# Nanobody mutations against a bacterial C_GCAxxG_C_C family protein

The target is a bacterial C_GCAxxG_C_C family protein.

Target sequence: MDAKKAVKRHLMRGSCCSEALIRFGLELLQEDEDERLTSAASALCNGMFSGGVCGGLTGGCLLLGMVDRSAAPELCQEFCEWFEVTFASQYASIHCRDILGEDPWNKIERCQPMIMEIADKCQELLVEHGLIEEVEG

Starting nanobody, numbered sequentially rather than by an antibody scheme: QVQLVESGGGLVQPGGSLRLSCVDSRSNFRVLQANWYRQAPGKERELVAALNDGGRSGYADSVKGRFTISRDNAKNTVYLQMRDLKPEDTAVYYCNLDYSSREDIDPWGQGTQVTVSS

Predicted starting complex, target first:
Amino acid sequence: MDAKKAVKRHLMRGSCCSEALIRFGLELLQEDEDERLTSAASALCNGMFSGGVCGGLTGGCLLLGMVDRSAAPELCQEFCEWFEVTFASQYASIHCRDILGEDPWNKIERCQPMIMEIADKCQELLVEHGLIEEVEG
Amino acid sequence: QVQLVESGGGLVQPGGSLRLSCVDSRSNFRVLQANWYRQAPGKERELVAALNDGGRSGYADSVKGRFTISRDNAKNTVYLQMRDLKPEDTAVYYCNLDYSSREDIDPWGQGTQVTVSS
Repeated sequence: MDAKKAVKRHLMRGSCCSEALIRFGLELLQEDEDERLTSAASALCNGMFSGGVCGGLTGGCLLLGMVDRSAAPELCQEFCEWFEVTFASQYASIHCRDILGEDPWNKIERCQPMIMEIADKCQELLVEHGLIEEVEG
Repeated sequence: QVQLVESGGGLVQPGGSLRLSCVDSRSNFRVLQANWYRQAPGKERELVAALNDGGRSGYADSVKGRFTISRDNAKNTVYLQMRDLKPEDTAVYYCNLDYSSREDIDPWGQGTQVTVSS
């Protein structure tokens, strides 16, 4: 599916970063809403509301884990390596506080595109590892 | 889900001014950032102004120098002062607030229509 468009829709409807990724994950698996799961995921937003580790990074890991527990260690290692090369090197940090900085525009210019790329990457990893089907399914 | 109420829109001639207001009745939550978005017919909602809790503001290039975002903490109200309005500013304007806590609320109000026409 178009992962970037789907997760952007969840963000624009008020989901925060990790929460939006899990709502995308449920949609990707064609599963019903799961309020307890999305509520739990929301606790990781805004770097756990303390400027800590990016909720896109932790939310991406949750997404991969919800799909397949046994594959999650390998998938998360691949995902985290990709995240570091793609975003952490650019912002010199994996922490929400540092990625957002002081410019209020960074939420739109950095975080929203980052979450969209994360959704796309997670879907790619899941397809490549044979855990979901895409077009040929 | 009624927490944000936008007002102050209307019909105005090019070059005119409007001041939009957004009232937040949830005074118990710290606002980390206040935002104004707009959505023109057939277009996606776009961010036009933002103000963080450190007092730093940012604006879309299309409105810089014409729009000013401000906040009155005593009234729990966020403002968007719009000056020198142009036909391309015609849109529904929405306020959006980022809080220090997370709750199950719709972060969007109904919006307020701004129409700029001669």

Every structure here comes from a model, and every effect on binding is predicted from those structures rather than measured.

## Mutant 1: tyrosine 59 to leucine, serine 100 to glycine, arginine 102 to glycine

Predicted affinity rises over the starting nanobody, and this mutant becomes the running best. In CDR3, Arg102 gives up a hydrogen bond to the target's Gly14 backbone, packing on its Cys16 and Phe49, and a salt bridge to its Glu19. Gly100, however, gains a backbone hydrogen bond to target Asn46, so a more flexible loop may fit better. In CDR2, Leu59 grazes target Trp105 as tyrosine did. Elsewhere, binder Arg56 settles against target Glu102, while binder Glu44 loses its salt bridge to target Lys8.

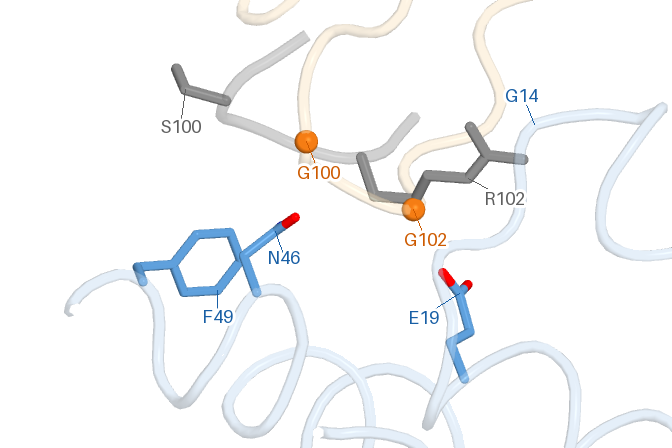
Arginine 102 and serine 100 to glycine, with the old binder overlaid on the new pose near target Gly14, Glu19, Asn46 and Phe49 (old side chains gray, new orange, target blue). Each close-up shows one of several predicted models, with close polar atoms joined by dashes; only those that persist from model to model count as bonds in the text.

## Mutant 2: glycine 58 to arginine, leucine 59 to tyrosine, glycine 102 to arginine

Predicted affinity is essentially unchanged, so the running best stands. Arg58 in CDR2 packs against target Asp103, Pro104 and Trp105 and forms a salt bridge with the aspartate. The restored Arg102 only brushes target Gly14. Binder Ser101 gains a hydrogen bond to target Glu19 while Gly100 loses its bond to target Asn46, so gains and losses may cancel.

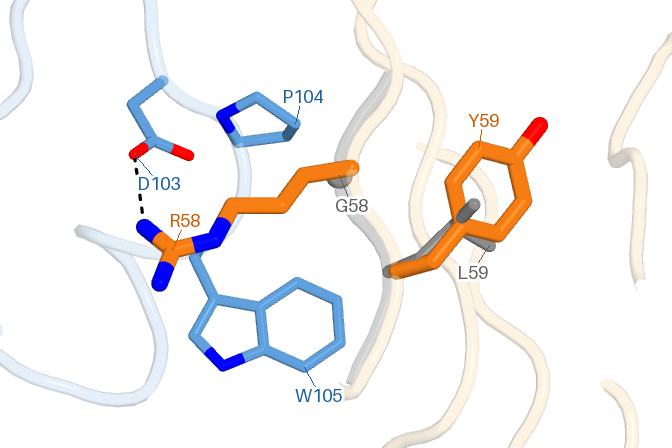
Glycine 58 to arginine and leucine 59 to tyrosine, beside target Asp103, Pro104 and Trp105.

## Mutant 3: leucine 59 to tyrosine, aspartate 98 to threonine, aspartate 104 to glutamate

The predicted effect is strongly negative, and the mutant is discarded. No reliable pose emerges, so explanations rest on the earlier structure. There, Asp98 in CDR3 forms a salt bridge with target Lys107, which neutral threonine cannot preserve. Binder Asp104 already lies near the like charge of target Glu35, and a longer acid might worsen the repulsion.

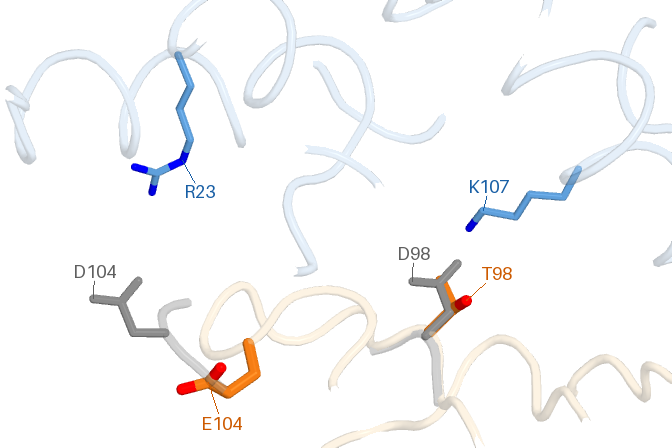
Aspartate 98 to threonine and aspartate 104 to glutamate, overlaid on the earlier pose with target Arg23 and Lys107.

## Mutant 4: arginine 56 to valine, glycine 100 to threonine, proline 107 to valine

This mutant is predicted to bind worse and is set aside. It adopts a different pose, in which Val56 lacks arginine's packing and salt bridge with target Glu102. In CDR3, Thr100 loses the backbone bond to target Asn46, and Val107 abandons proline's seat on target Arg13 and Gly14. Any of these losses could contribute.

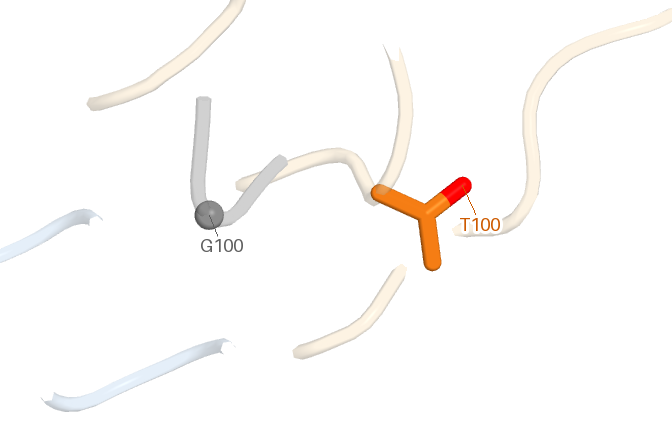
Glycine 100 to threonine, with the old binder overlaid on the new pose and no target residue near enough to draw.

## Mutant 5: serine 57 to threonine, leucine 59 to tyrosine

The modelled interaction holds steady, and neither mutation is kept. Both CDR2 positions lie at the rim of the interface, with residue 57 skimming target Pro104 and residue 59 skimming target Trp105 before and after. Such glancing contacts probably leave room for somewhat larger side chains.

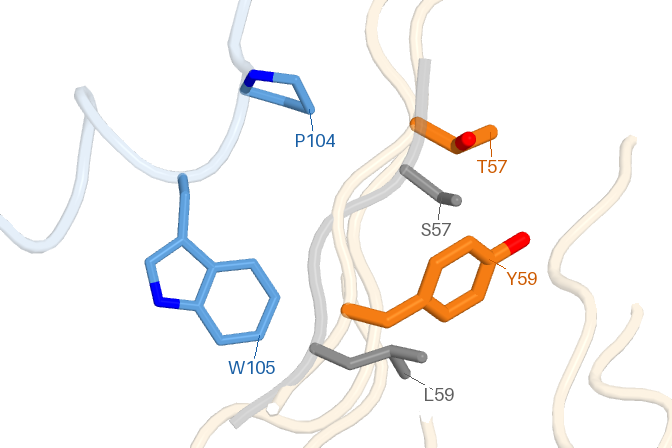
Serine 57 to threonine and leucine 59 to tyrosine, near target Pro104 and Trp105.

## Mutant 6: glycine 54 to arginine, arginine 56 to tyrosine, isoleucine 105 to valine

Predicted affinity increases, and all three mutations enter the running best. Tyr56 replaces the salt bridge to target Glu102 with a hydrogen bond and still packs against it. A rigid ring with a polar tip may suit this loop better than a flexible charged chain. Arg54, also in CDR2, comes just within reach of target Gly101 and Glu102, and Val105 in CDR3 grazes target Arg13 as isoleucine did. Their separate shares are unknown.

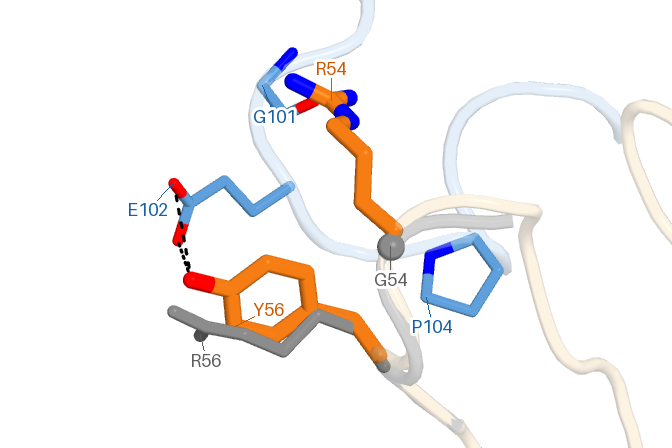
Arginine 56 to tyrosine and glycine 54 to arginine, beside target Gly101, Glu102 and Pro104.

## Mutant 7: alanine 34 to methionine, glycine 58 to serine

The predicted effect is neutral, leaving the running best in place. Position 34 in CDR1 makes no lasting target contact in either form. Ser58 improves on glycine's faint touch, hydrogen bonding to target Asp103 and packing on its Pro104 and Trp105. Possibly offsetting this, binder Ala50 loses its packing on that tryptophan, and binder Gly102 loses a backbone hydrogen bond to target Glu19.

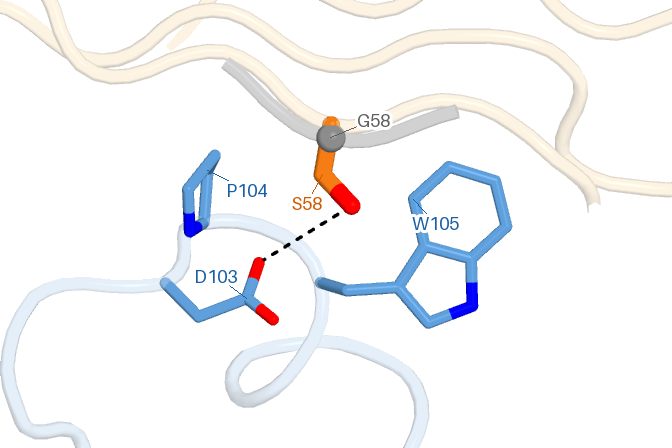
Glycine 58 to serine, against target Asp103, Pro104 and Trp105.

## Mutant 8: arginine 54 to glutamine, tyrosine 56 to histidine

Predicted affinity stays about level, and the mutant is not adopted. Gln54 drops arginine's marginal contact with the target. His56 still packs on target Glu102 but lacks tyrosine's hydrogen bond, which suggests that packing a ring here matters more than the bond does.

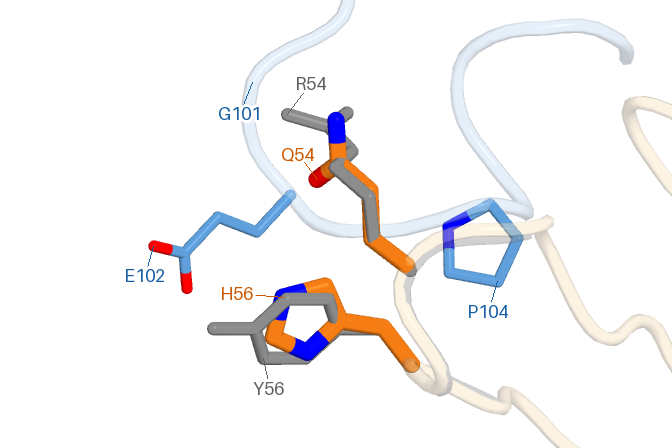
Tyrosine 56 to histidine and arginine 54 to glutamine, near target Gly101, Glu102 and Pro104.

## Mutant 9: leucine 32 to isoleucine, alanine 34 to methionine, glycine 58 to serine

This mutant is predicted to bind about as well as the running best, which is retained. In CDR1, Ile32 brushes target Asn46 as leucine did, and Met34 stays clear of the target. Ser58 again bonds to target Asp103 and packs on its Pro104 and Trp105. The contacts do not explain why this brings no benefit.

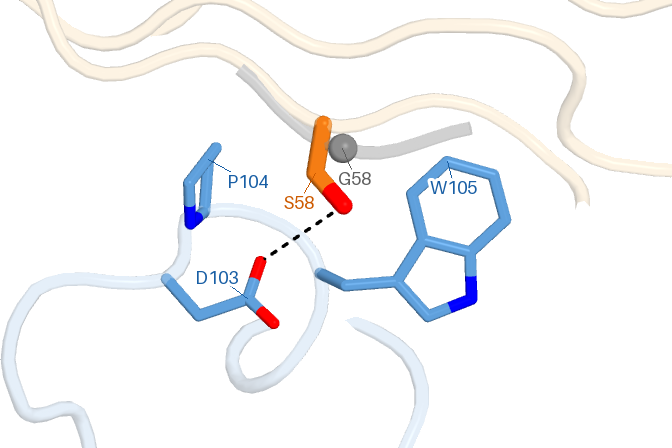
Glycine 58 to serine, with target Asp103, Pro104 and Trp105.

## Mutant 10: alanine 50 to isoleucine, serine 57 to leucine, glycine 102 to aspartate

Predicted affinity falls steeply, and the mutant is dropped. The model cannot place it with confidence. In the running best, Ala50 in CDR2 fits against target Pro104 and Trp105, where isoleucine may be too bulky. Binder Gly102 bonds through its backbone to target Glu19, so aspartate there would plausibly bring like charges together. Leu57 enlarges a rim residue, with unknown effect.

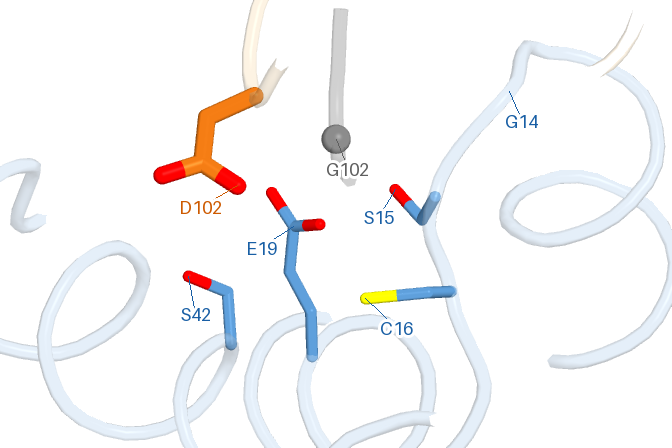
Glycine 102 to aspartate, overlaid on the earlier pose with target Gly14, Ser15, Cys16, Glu19 and Ser42.

## Mutant 11: asparagine 52 to aspartate, glycine 58 to phenylalanine, glycine 100 to phenylalanine

The modelled interaction gets much weaker, so nothing is carried forward. Again there is no dependable pose. Asn52 in CDR2 had hydrogen bonded to the backbone of target Glu102, and aspartate trades its donor amide for a negative charge beside an acidic residue. The phenylalanines may also crowd the places where glycines lay, near target Pro104 and Trp105 for position 58 and target Asn46 for position 100.

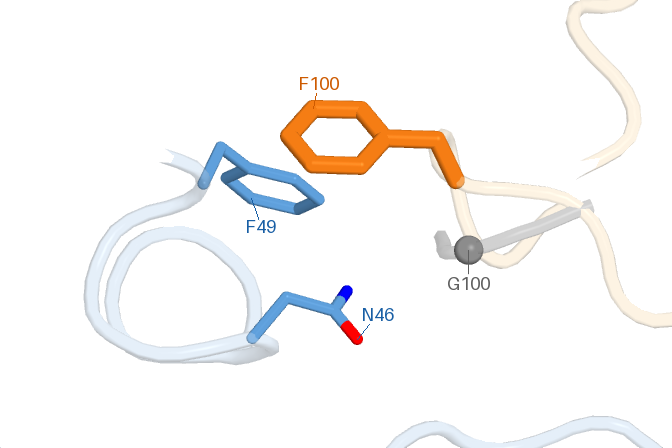
Glycine 100 to phenylalanine, overlaid on the earlier pose with target Asn46 and Phe49.

## Mutant 12: asparagine 52 to aspartate, aspartate 98 to phenylalanine, proline 107 to alanine

Predicted affinity decreases sharply, and the running best remains. Asp52 still packs on target Pro104 but loses the bond to the target's Glu102 backbone. Phe98 rests on target Lys107 without pairing its charge, and Ala107 retains only a trace of proline's packing on target Arg13 and Gly14. Gly100 also releases target Asn46. Nonpolar contact seems a poor substitute for the lost polar pairings, though no mutation is tested alone.

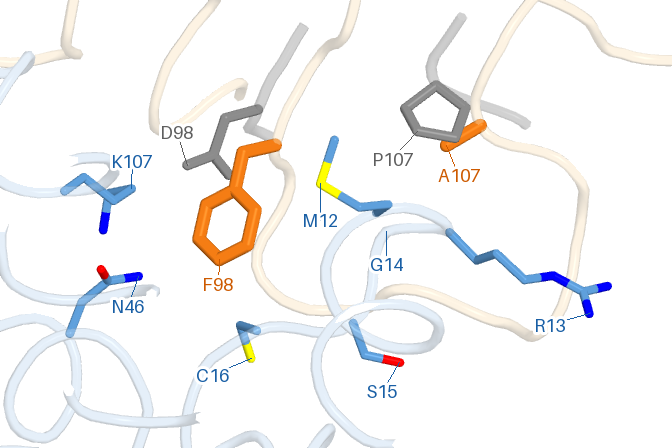
Aspartate 98 to phenylalanine and proline 107 to alanine, among target residues including Arg13, Gly14 and Lys107.

## Mutant 13: asparagine 28 to aspartate, alanine 34 to serine

Predicted affinity hardly moves, and the mutations are left behind. Neither CDR1 position touches the target consistently before or after, which probably explains why a new charge and a new hydroxyl are tolerated.

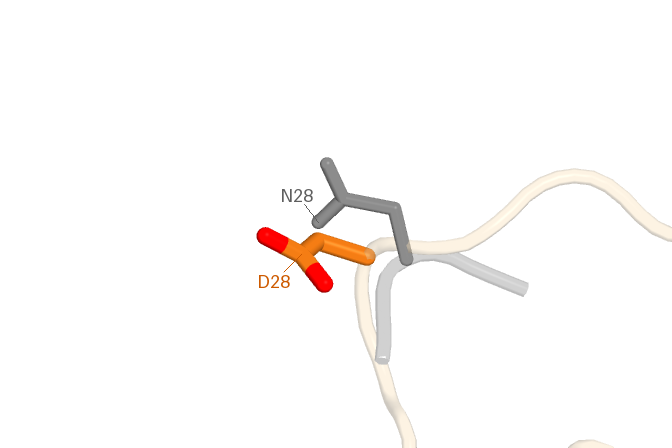
Asparagine 28 to aspartate, with no target residue near enough to draw.

## Mutant 14: alanine 50 to glycine, glycine 102 to alanine, glutamate 103 to aspartate

This mutant is predicted to bind far worse and is not kept. Without its methyl group, position 50 no longer packs on target Pro104 and Trp105. Ala102 loses the backbone bond to target Glu19, and binder Asp103 drifts from target Gly14 toward the acidic target residues Glu19 and Glu35. The pose shifts, costing Asn52 its packing on target Pro104 and Gly100 its bond to target Asn46. New packing by binder Leu32, Asp98 and Tyr99 apparently cannot compensate.

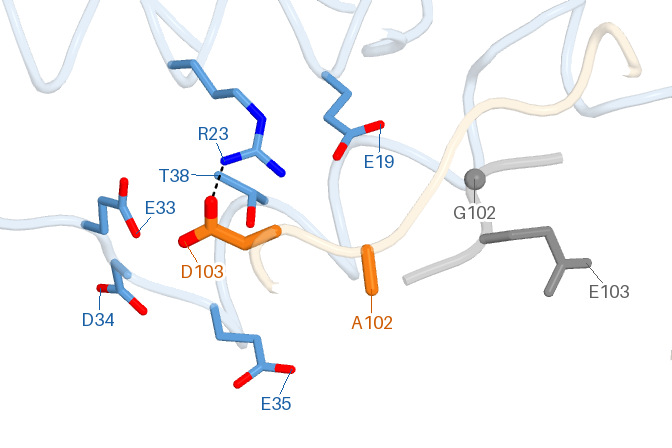
Glutamate 103 to aspartate and glycine 102 to alanine, with the old binder overlaid on the new pose near target Glu19, Arg23, Glu35 and Thr38.

## Mutant 15: tyrosine 56 to arginine, serine 57 to threonine, glycine 58 to serine

The predicted effect is large and negative, and the running best is unchanged. Arg56 leaves target Glu102 to pack on target Pro104. Thr57 stays peripheral, and Ser58 bonds to target Asp103. As the pose shifts, binder Glu44 regains target Lys8, but Ala50 and Asn52 lose packing and Gly100 loses its hydrogen bond. Since Thr57 and Ser58 were each tolerated earlier, suspicion falls mainly on removing the tyrosine.

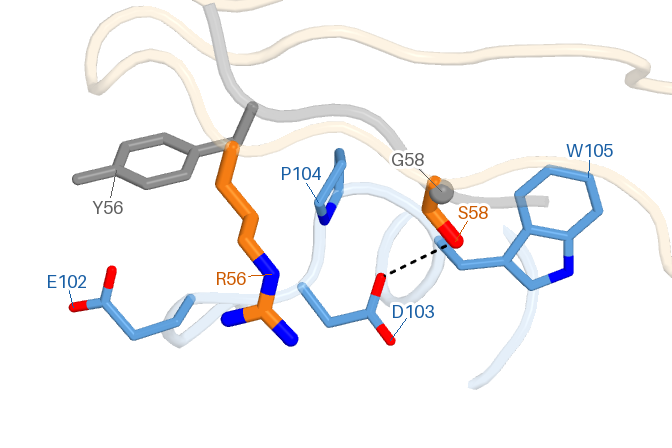
Glycine 58 to serine and tyrosine 56 to arginine, beside target Glu102, Asp103, Pro104 and Trp105.

## Mutant 16: serine 57 to asparagine, serine 101 to glycine

Predicted affinity rises sharply, making this the new running best. The mutated residues themselves touch little: Asn57 skims target Pro104, and Gly101 lies lightly along target Gly14, Ser15, Cys16 and Glu19, much as the serines did. The gains appear elsewhere. Binder Glu103 now packs on and hydrogen bonds to target His10, and Leu32 packs on target Phe49, although Gly100 lets go of target Asn46. Three consecutive glycines may let CDR3 take a better-fitting shape, but a role for Asn57 cannot be excluded.

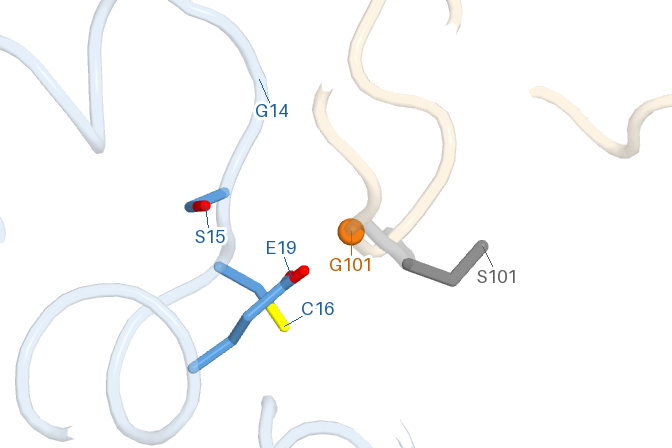
Serine 101 to glycine, alongside target Gly14, Ser15, Cys16 and Glu19.

## Mutant 17: tyrosine 56 to lysine, leucine 59 to isoleucine, glycine 101 to phenylalanine

The modelled interaction becomes far weaker, and the mutant is passed over. Lys56 forms a salt bridge with target Glu102, Ile59 remains marginal, and Phe101 packs on target Phe49. Yet Leu32 loses that same phenylalanine, and binder Glu103 loses target His10, while Gly100 returns to target Asn46. A side chain at 101 may push CDR3 back toward its earlier arrangement.

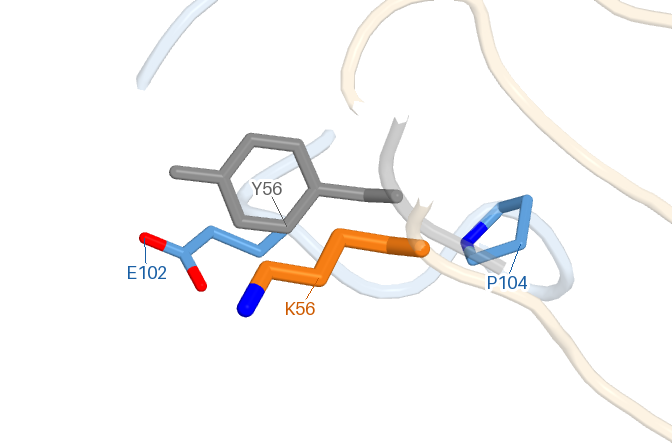
Tyrosine 56 to lysine, near target Glu102 and Pro104.

## Mutant 18: tyrosine 56 to arginine, glycine 101 to serine

Predicted affinity decreases greatly, and the running best stands. Arg56 recovers its salt bridge with target Glu102, and Ser101 packs on target Phe49. Once more, the contacts of Leu32 with target Phe49 and of binder Glu103 with target His10 disappear. Even a small side chain at 101 seems to disturb them, although the loss of tyrosine may share the blame.

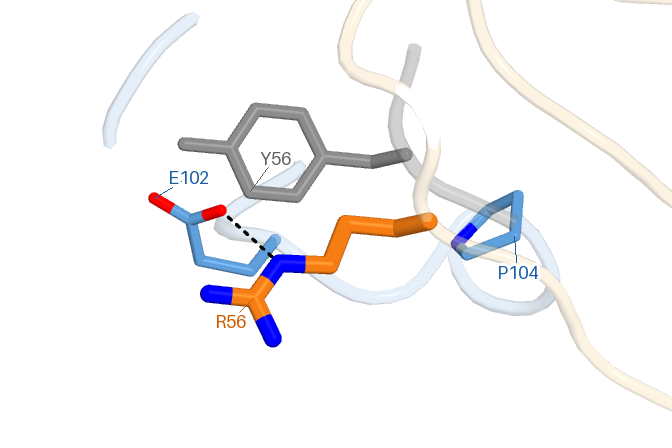
Tyrosine 56 to arginine, near target Glu102 and Pro104.

## The final design and what the target favors

The best design overall is mutant 16, which is predicted to bind far better than the starting nanobody and has a confidently modelled interface. It carries Arg54, Tyr56, Asn57, Leu59, Gly100, Gly101, Gly102 and Val105.

Final sequence: QVQLVESGGGLVQPGGSLRLSCVDSRSNFRVLQANWYRQAPGKERELVAALNDRGYNGLADSVKGRFTISRDNAKNTVYLQMRDLKPEDTAVYYCNLDYGGGEDVDPWGQGTQVTVSS

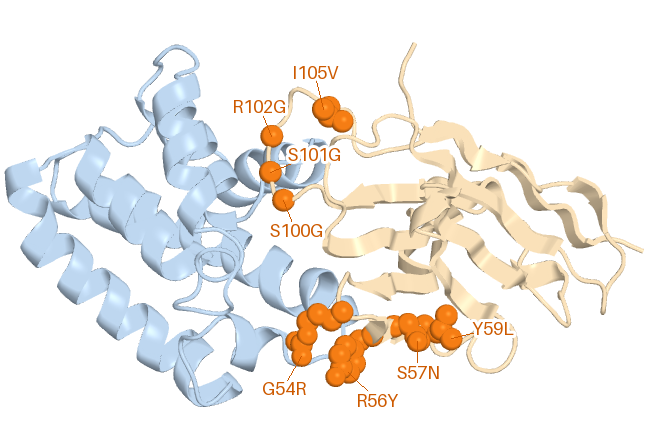
The final complex, with the target pale blue, the binder pale orange and side chains that differ from the start as orange spheres.

Around the target helix bearing Pro104, Trp105 and Ile108, the predictions favor a close nonpolar fit from binder Leu47, Ala50 and Ala60. Polar partners surround it: Gln33 and Asn52 bond to the target backbone, Asp98 pairs with target Lys107, and a ring at 56, tyrosine or histidine, lies on target Glu102.

Along the target stretch from His10 to Arg23, they favor glycines at binder positions 100 to 102, with the last bonding through its backbone to target Glu19. Binder Glu103 then hydrogen bonds to target His10 and Ser15 and forms a salt bridge with target Arg23. Binder Pro107 packs on target Arg13, framework Trp108 holds target Met12, and Leu32 covers target Phe49.

Extra contacts at 58 bring no predicted gain, and positions 28, 34 and 59 appear tolerant. With the caveat that mutations were always tested in combination, the predictions argue against resizing Ala50, removing Asp98 or Pro107, placing an acid at 52 or 102, trading the ring at 56 for a flexible positive side chain, or adding bulk to the glycines of CDR3.